Q: The target is UPF0235 protein DKM50_10840, or possibly one domain of it, from an unclassified Candidatus Margulisiibacteriota bacterium: MYLEEHPSYIILNLRVMPKTHKREVAGFYNDRLKIKINAAPEGGKANKEVIAFLSEILKISKSSIEIIHGELSQNKTVKITGIDKKYAESCIVSP

The starting binder is this nanobody: EVQLVESGGGLVQAGGSLRLSCVASGIIISDLLMAWYRQPPGNERDWVATILGDRTLYADSVKGRFTVSRDNAKNTLYLQMNSLEPEDTATYYCWDVTNNIWGQGTLVTVSS

Here is the predicted structure of the unmutated complex.
């Protein structure tokens, strides 16, 4: 499941495509939301760009967004606080 | 019980058109994030299109040729496929992304 709801947070499962010339939601890959980012695949740069992109599309602060698994992988698990699943889904199709 | 049942698949010549249907029962799909996927023979499932409300998103390979739509009165999701190419040959699946429920698929074969 690409988006999981918990009592005080949500989990977003991503497939990240680095080194693209624009940031966008690019559909789905298996049970993961596929996103394109323009940062190099290097963990620190890619992860910062993932958090920045999610902050922008979800309209929440970067401090509400944490990569909890897959820091060095294209397959990342993100914990997000302060929003629910329904709100997150409405933003994901928006951009 | 929630069920998604696809239909409308078949054999069609290149350049032709088909409309796929996905009838939902046990759940109302009007406010759900719904998608179409396809699985070409011997390959993994590829995302095709997504719809939420009036908003749609398409894979680059089908953009301009395929249209996803919904008839809320019939609780049915559609995929209109135009200008079909042999590489569109696949089993097409309806997916309730919100609840993670899949249909059983309908086979589309595009002959050259």
């Amino acid at each position: 499941m690409y988006l999981e709801e918990h009592p005080s947070y949500i989990i977003l499962n991503l497939r990240v495509m680095p080194k693209t010339h624009k940031r966008e939601v690019a559909g789905f890959y298996n049970d993961r939301l596929k996103i394109k980012i323009n940062a190099a695949p290097e963990g620190g740069k890619a992860n910062k760009e993932v958090i920045a992109f999610l902050s922008e599309i979800l309209k929440i602060s970067k401090s509400s967004i944490e990569i909890i698994h897959g820091e060095l992988s294209q397959n990342k698990t993100v914990k997000i606080t302060g929003i629910d699943k329904k709100y997150a889904e409405s933003c994901i199709v928006s951009p | 019980e929630v069920q998604l049942v696809e239909s409308g698949g078949g054999l069609v010549q290149a350049g032709g058109s088909l409309r796929l249907s996905c009838v939902a029962s046990g759940i109302i799909i009007s406010d759900l994030l719904m998608a179409w996927y396809r699985q070409p023979p011997g390959n993994e499932r590829d995302w095709v299109a997504t719809i939420l409300g009036d908003r749609t998103l398409y894979a680059d390979s089908v953009k301009g040729r395929f249209t996803v739509s919904r008839d809320n009165a019939k609780n049915t999701l559609y995929l209109q496929m135009n200008s079909l190419e042999p590489e569109d040959t696949a089993t097409y699946y309806c997916w309730d992304v919100t609840n993670n429920i899949w249909g059983q698929g309908t086979l589309v074969t595009v002959s050259s």

How does it sit?

A: All structures and binding effects here are computed predictions, not laboratory measurements. Numbering runs sequentially along each chain, without an antibody scheme.

The binder's L33, in CDR1, rests against the target's Y2 and E89, and its framework W47 covers the target's strand residues G27 and F28. In CDR2, L52 meets the target's V93, while R55 lies along V93 and S94, hydrogen bonding to S94 and the V93 backbone. In CDR3, V97 contacts the target's Y2 and F28, T98 hydrogen bonds to helix residues K85 and E89, and N100 leans on M1.

Q: Each swap alters the incumbent, the best binder so far. What does L52K do in CDR2?

A: It is predicted to be neutral, so the starting design stays. Leucine contacts the target's V93, whereas lysine settles against S90. One contact seems to substitute for the other.

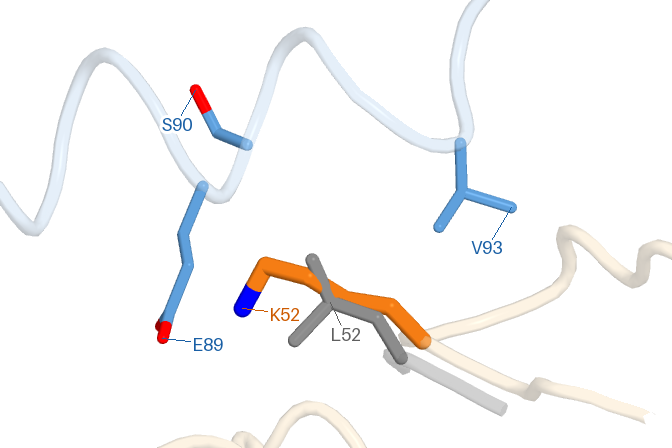
L52K near the target's E89, S90 and V93, with the old side chain gray, the new one orange and target residues blue. Each close-up shows one of several predicted models, with close polar atoms joined by dashes; the text counts only contacts that most of the models share.

Q: What about L33V in CDR1?

A: Predicted binding is sharply reduced. Leucine reaches the target's Y2 and E89, but with valine the model finds no reliable placement for the binder. Valine is also hydrophobic, so its shorter reach may be the problem.

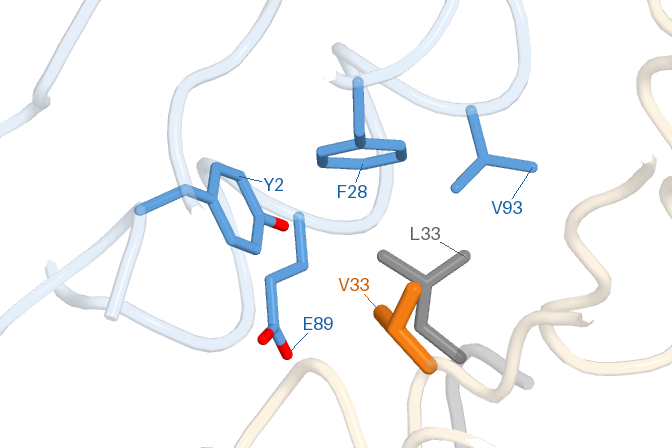
L33V with the target's Y2, F28, E89 and V93.

Q: And N100Q in CDR3?

A: This swap is predicted to be strongly deleterious. Asparagine rests on the target's M1, and the glutamine variant has no dependable pose. The amide survives, which suggests that its distance from the backbone matters.

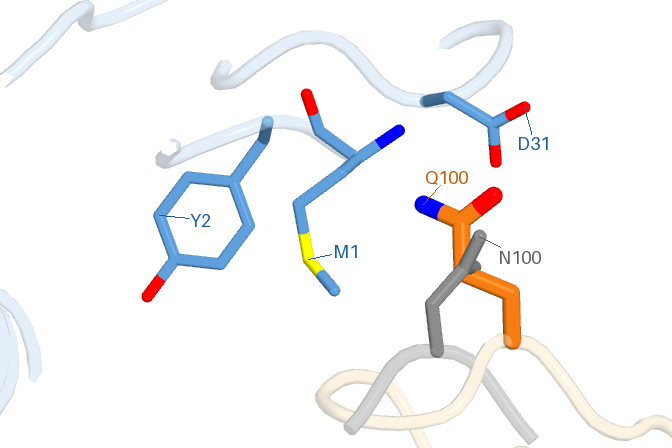
N100Q beside the target's M1, Y2 and D31.

Q: How does L57I fare in CDR2?

A: It comes out far behind in the prediction. Leucine only grazes the target's V25 and G27, yet its isomer leaves the binder's placement uncertain. Such faint contacts do not explain the loss.

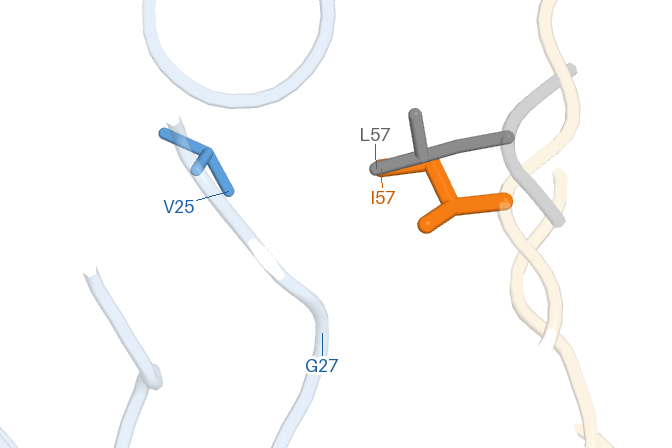
L57I near the target's V25 and G27.

Q: What happens with N100T?

A: The modelled interaction gets much weaker. No trustworthy pose remains to show a replacement for asparagine's contact with the target's M1. Threonine is polar too, so polarity alone appears insufficient.

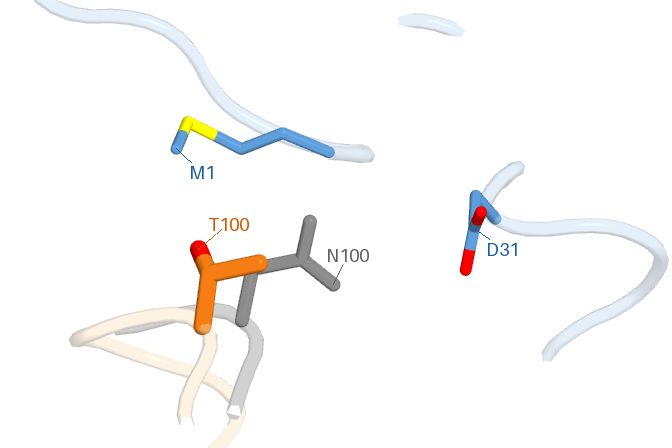
N100T with the target's M1 and D31.

Q: And L52G?

A: It is predicted to impair binding severely. Glycine removes the side chain that meets the target's V93, and the complex is no longer modelled convincingly. Since lysine is tolerated, this position may need some bulk, or less backbone freedom than glycine allows.

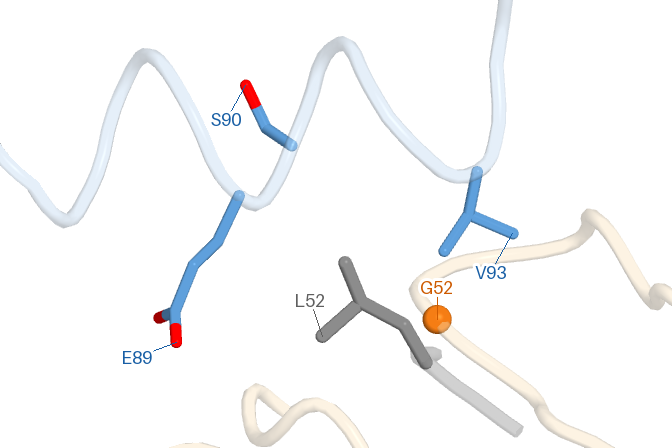
L52G alongside the target's E89, S90 and V93.

Q: What does N99G do in CDR3?

A: Predicted binding falls steeply, with no credible pose. Asparagine merely brushes the target's M1, too little to account for this. Glycine might loosen the loop that presents the binder's T98 and N100.

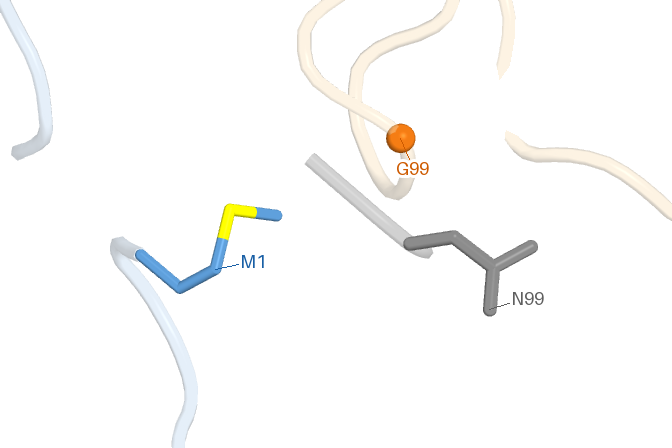
N99G near the target's M1.

Q: What about its neighbor, with T98H?

A: That is predicted to be highly deleterious. Threonine hydrogen bonds through its backbone to the target's K85, and both packs against and hydrogen bonds to E89. Histidine gives no reliable placement, perhaps because its ring cannot fit where a small hydroxyl-bearing side chain does.

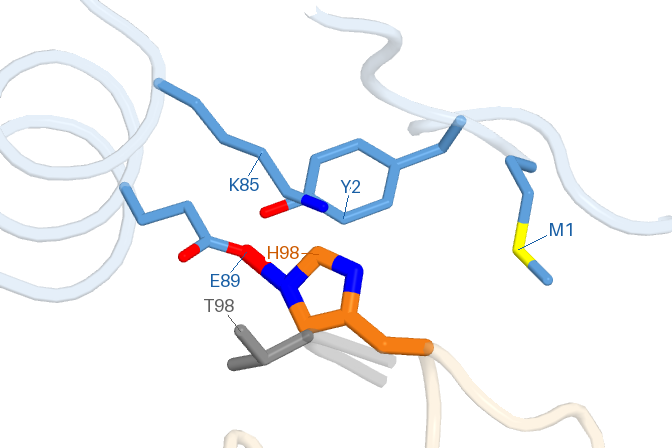
T98H among the target's M1, Y2, K85 and E89.

Q: How does V97A fare, also in CDR3?

A: It comes out ahead in the prediction and becomes the incumbent. Valine touches the target's Y2 and F28, while alanine keeps only Y2. Meanwhile the binder's L33 trades Y2 for F28. The smaller side chain may let these nonpolar groups settle together more comfortably.

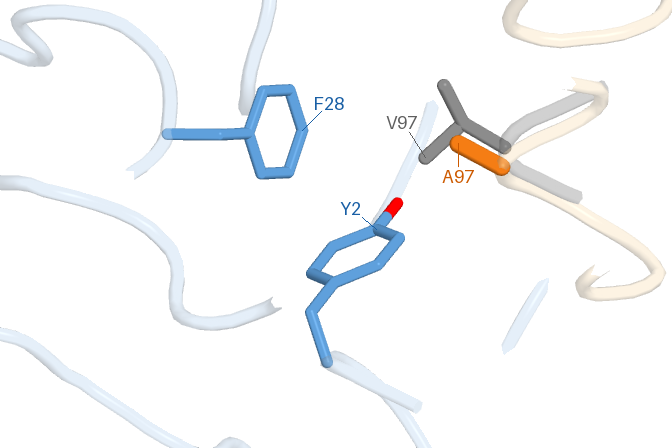
V97A with the target's Y2 and F28.

Q: With A97 in place, what does L52K do?

A: Predicted binding is improved, and V97A/L52K is the new incumbent. Leucine contacts the target's V93, and lysine now lies against both V93 and E89. Its long carbon chain can preserve the packing, and its positive charge may suit the nearby glutamate. The same swap is neutral in the starting design, so its value depends on the background.

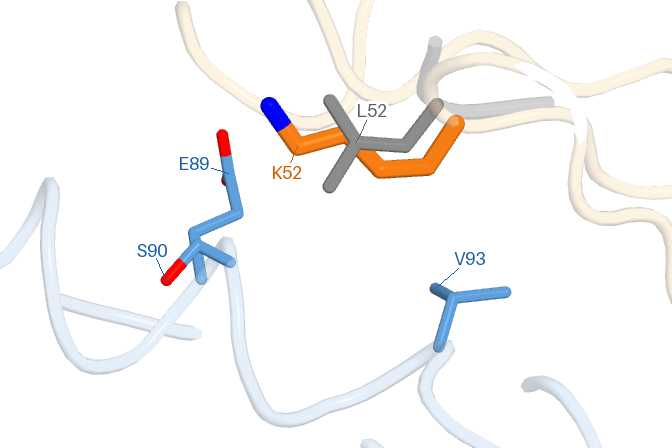
L52K in the A97 background, with the target's E89, S90 and V93.

Q: What about L57V?

A: The modelled interaction weakens greatly. In this incumbent, L57 rests on the target's V93, but the valine variant cannot be placed with confidence. Lost length may contribute, although the result with isoleucine suggests that shape matters too.

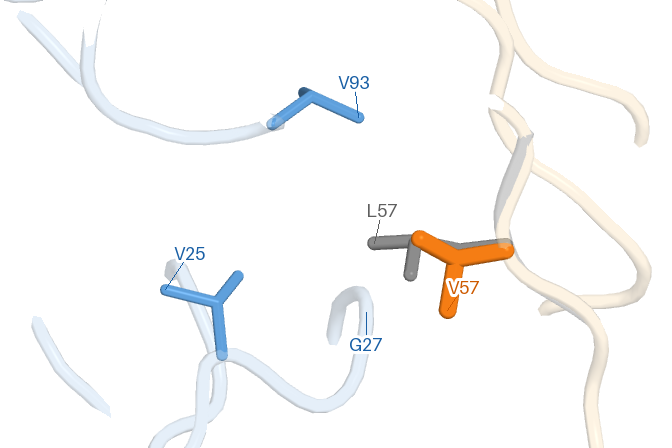
L57V laid onto the earlier design's pose, with the target's V25, G27 and V93.

Q: And K52Q?

A: Predicted binding is essentially unchanged, so lysine stays. Glutamine replaces the packing against the target's E89 and V93 with a hydrogen bond to the E89 backbone, and the binder's L33 shifts from V93 to I92. A positive charge therefore seems optional here.

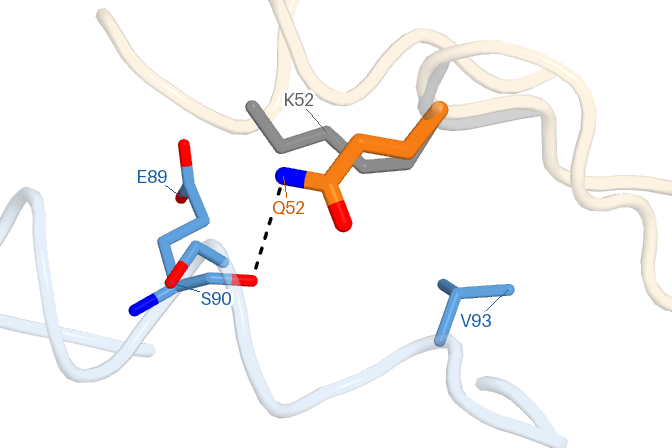
K52Q beside the target's E89, S90 and V93.

Q: What does L57F do?

A: It is predicted to impair binding heavily. Leucine's contact with the target's V93 gives way to an uncertain pose. The aromatic ring is hydrophobic but may be the wrong shape for this spot.

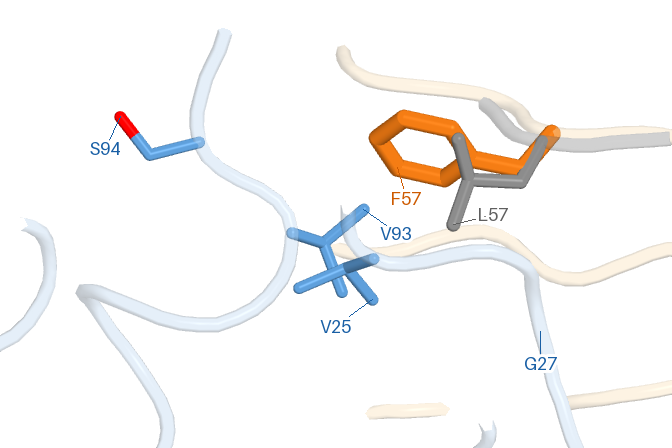
L57F laid onto the earlier design's pose, with the target's V25, G27, V93 and S94.

Q: How about L57P?

A: It comes out well behind in the prediction, without a dependable pose. Proline removes the leucine side chain that meets the target's V93 and constrains the backbone. Together, the swaps here suggest a preference for leucine's particular shape.

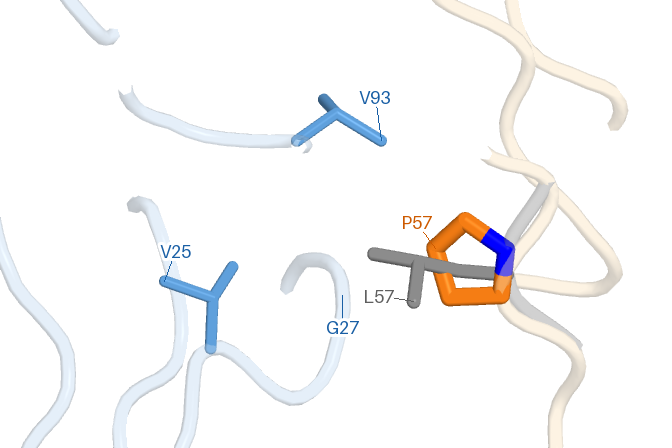
L57P laid onto the earlier design's pose, with the target's V25, G27 and V93.

Q: And R55P, also in CDR2?

A: Predicted binding is greatly reduced. In the incumbent, arginine stretches along the target's V93, S94 and P95, while proline yields no convincing complex. Lost reach or a distorted loop could each be responsible.

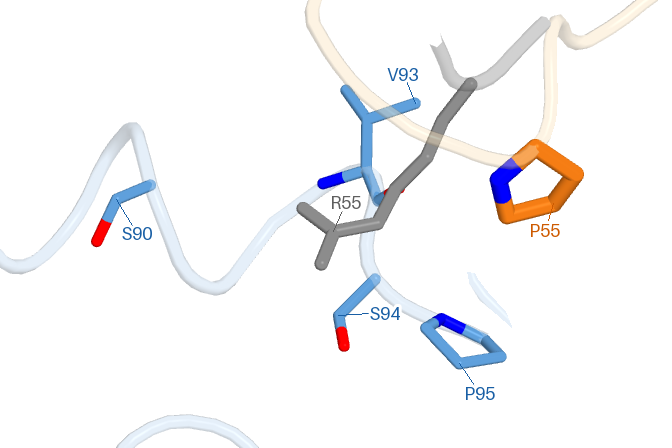
R55P laid onto the earlier design's pose, with the target's S90, V93, S94 and P95.

Q: What happens with A97I?

A: The swap is predicted to be strongly deleterious. Alanine fits against the target's Y2, but isoleucine leaves the binder without a reliable position. Given alanine's advantage over valine, crowding is a plausible cause.

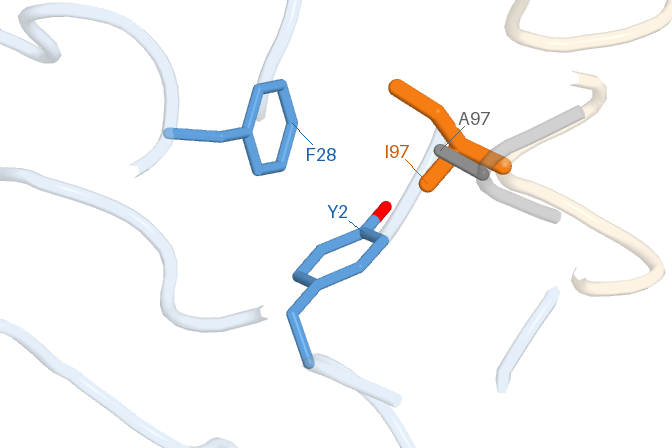
A97I with the target's Y2 and F28.

Q: And A97S?

A: The modelled interaction gets far weaker. Where alanine packs against the target's Y2, serine only skims M1, Y2 and E89. The binder's L33, K52 and T98 all lose their packing against E89 as well. Small size is apparently not enough, and a hydroxyl may be unwelcome in this nonpolar spot.

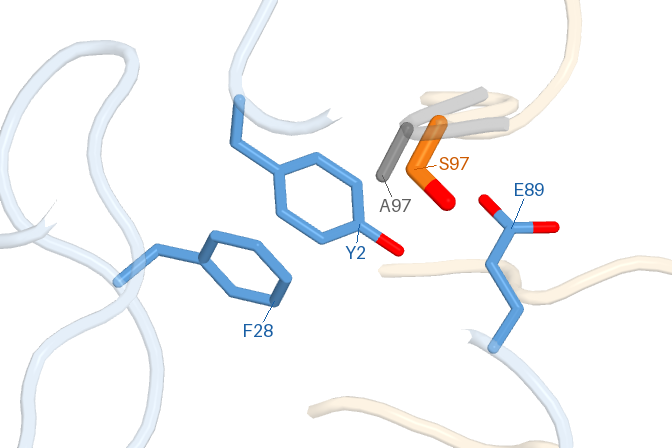
A97S near the target's Y2, F28 and E89.

Q: Which design is best overall?

A: V97A/L52K comes out far ahead of the start in the prediction, with a moderately confident modelled interface. Its sequence is: EVQLVESGGGLVQAGGSLRLSCVASGIIISDLLMAWYRQPPGNERDWVATIKGDRTLYADSVKGRFTVSRDNAKNTLYLQMNSLEPEDTATYYCWDATNNIWGQGTLVTVSS

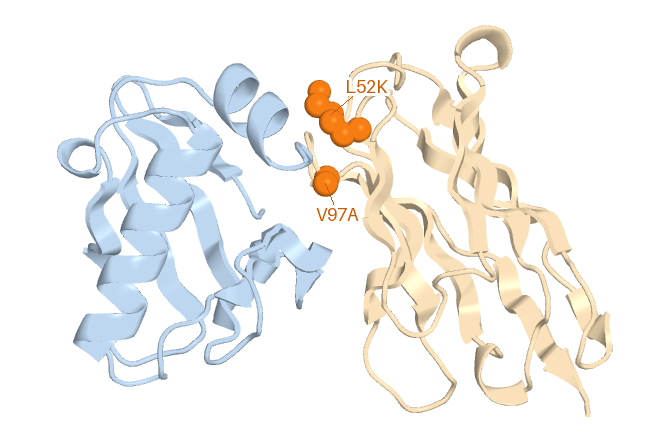
The final complex, with the target pale blue, the binder pale orange and the side chains that differ from the start as orange spheres.

Q: What does this target want from a binder?

A: The predictions favor nonpolar packing around the target's Y2, F28 and V93, with close contact at E89. On the binder, that means a small nonpolar alanine at 97 against Y2, and leucine at 33 spanning F28, E89 and V93. The binder's W47 covers the target's A26, G27 and F28, and its W95 meets F28 and D31, though neither tryptophan is varied.

In CDR2, the predictions favor a long side chain at 52, lysine or glutamine, near the target's E89. They also favor leucine at 57 against V93, and arginine at 55 along V93, S94 and P95. In CDR3, they favor keeping T98 for its hydrogen bonds to the target's K85 and E89, along with N99 and the N100 that rests on M1.

They disfavor added bulk or polarity at 97, histidine at 98, glycine at 52 or 99, and proline at 55 or 57. Even conservative swaps at 33, 57 and 100 are predicted to be costly, so side-chain shape appears to matter along with chemical class.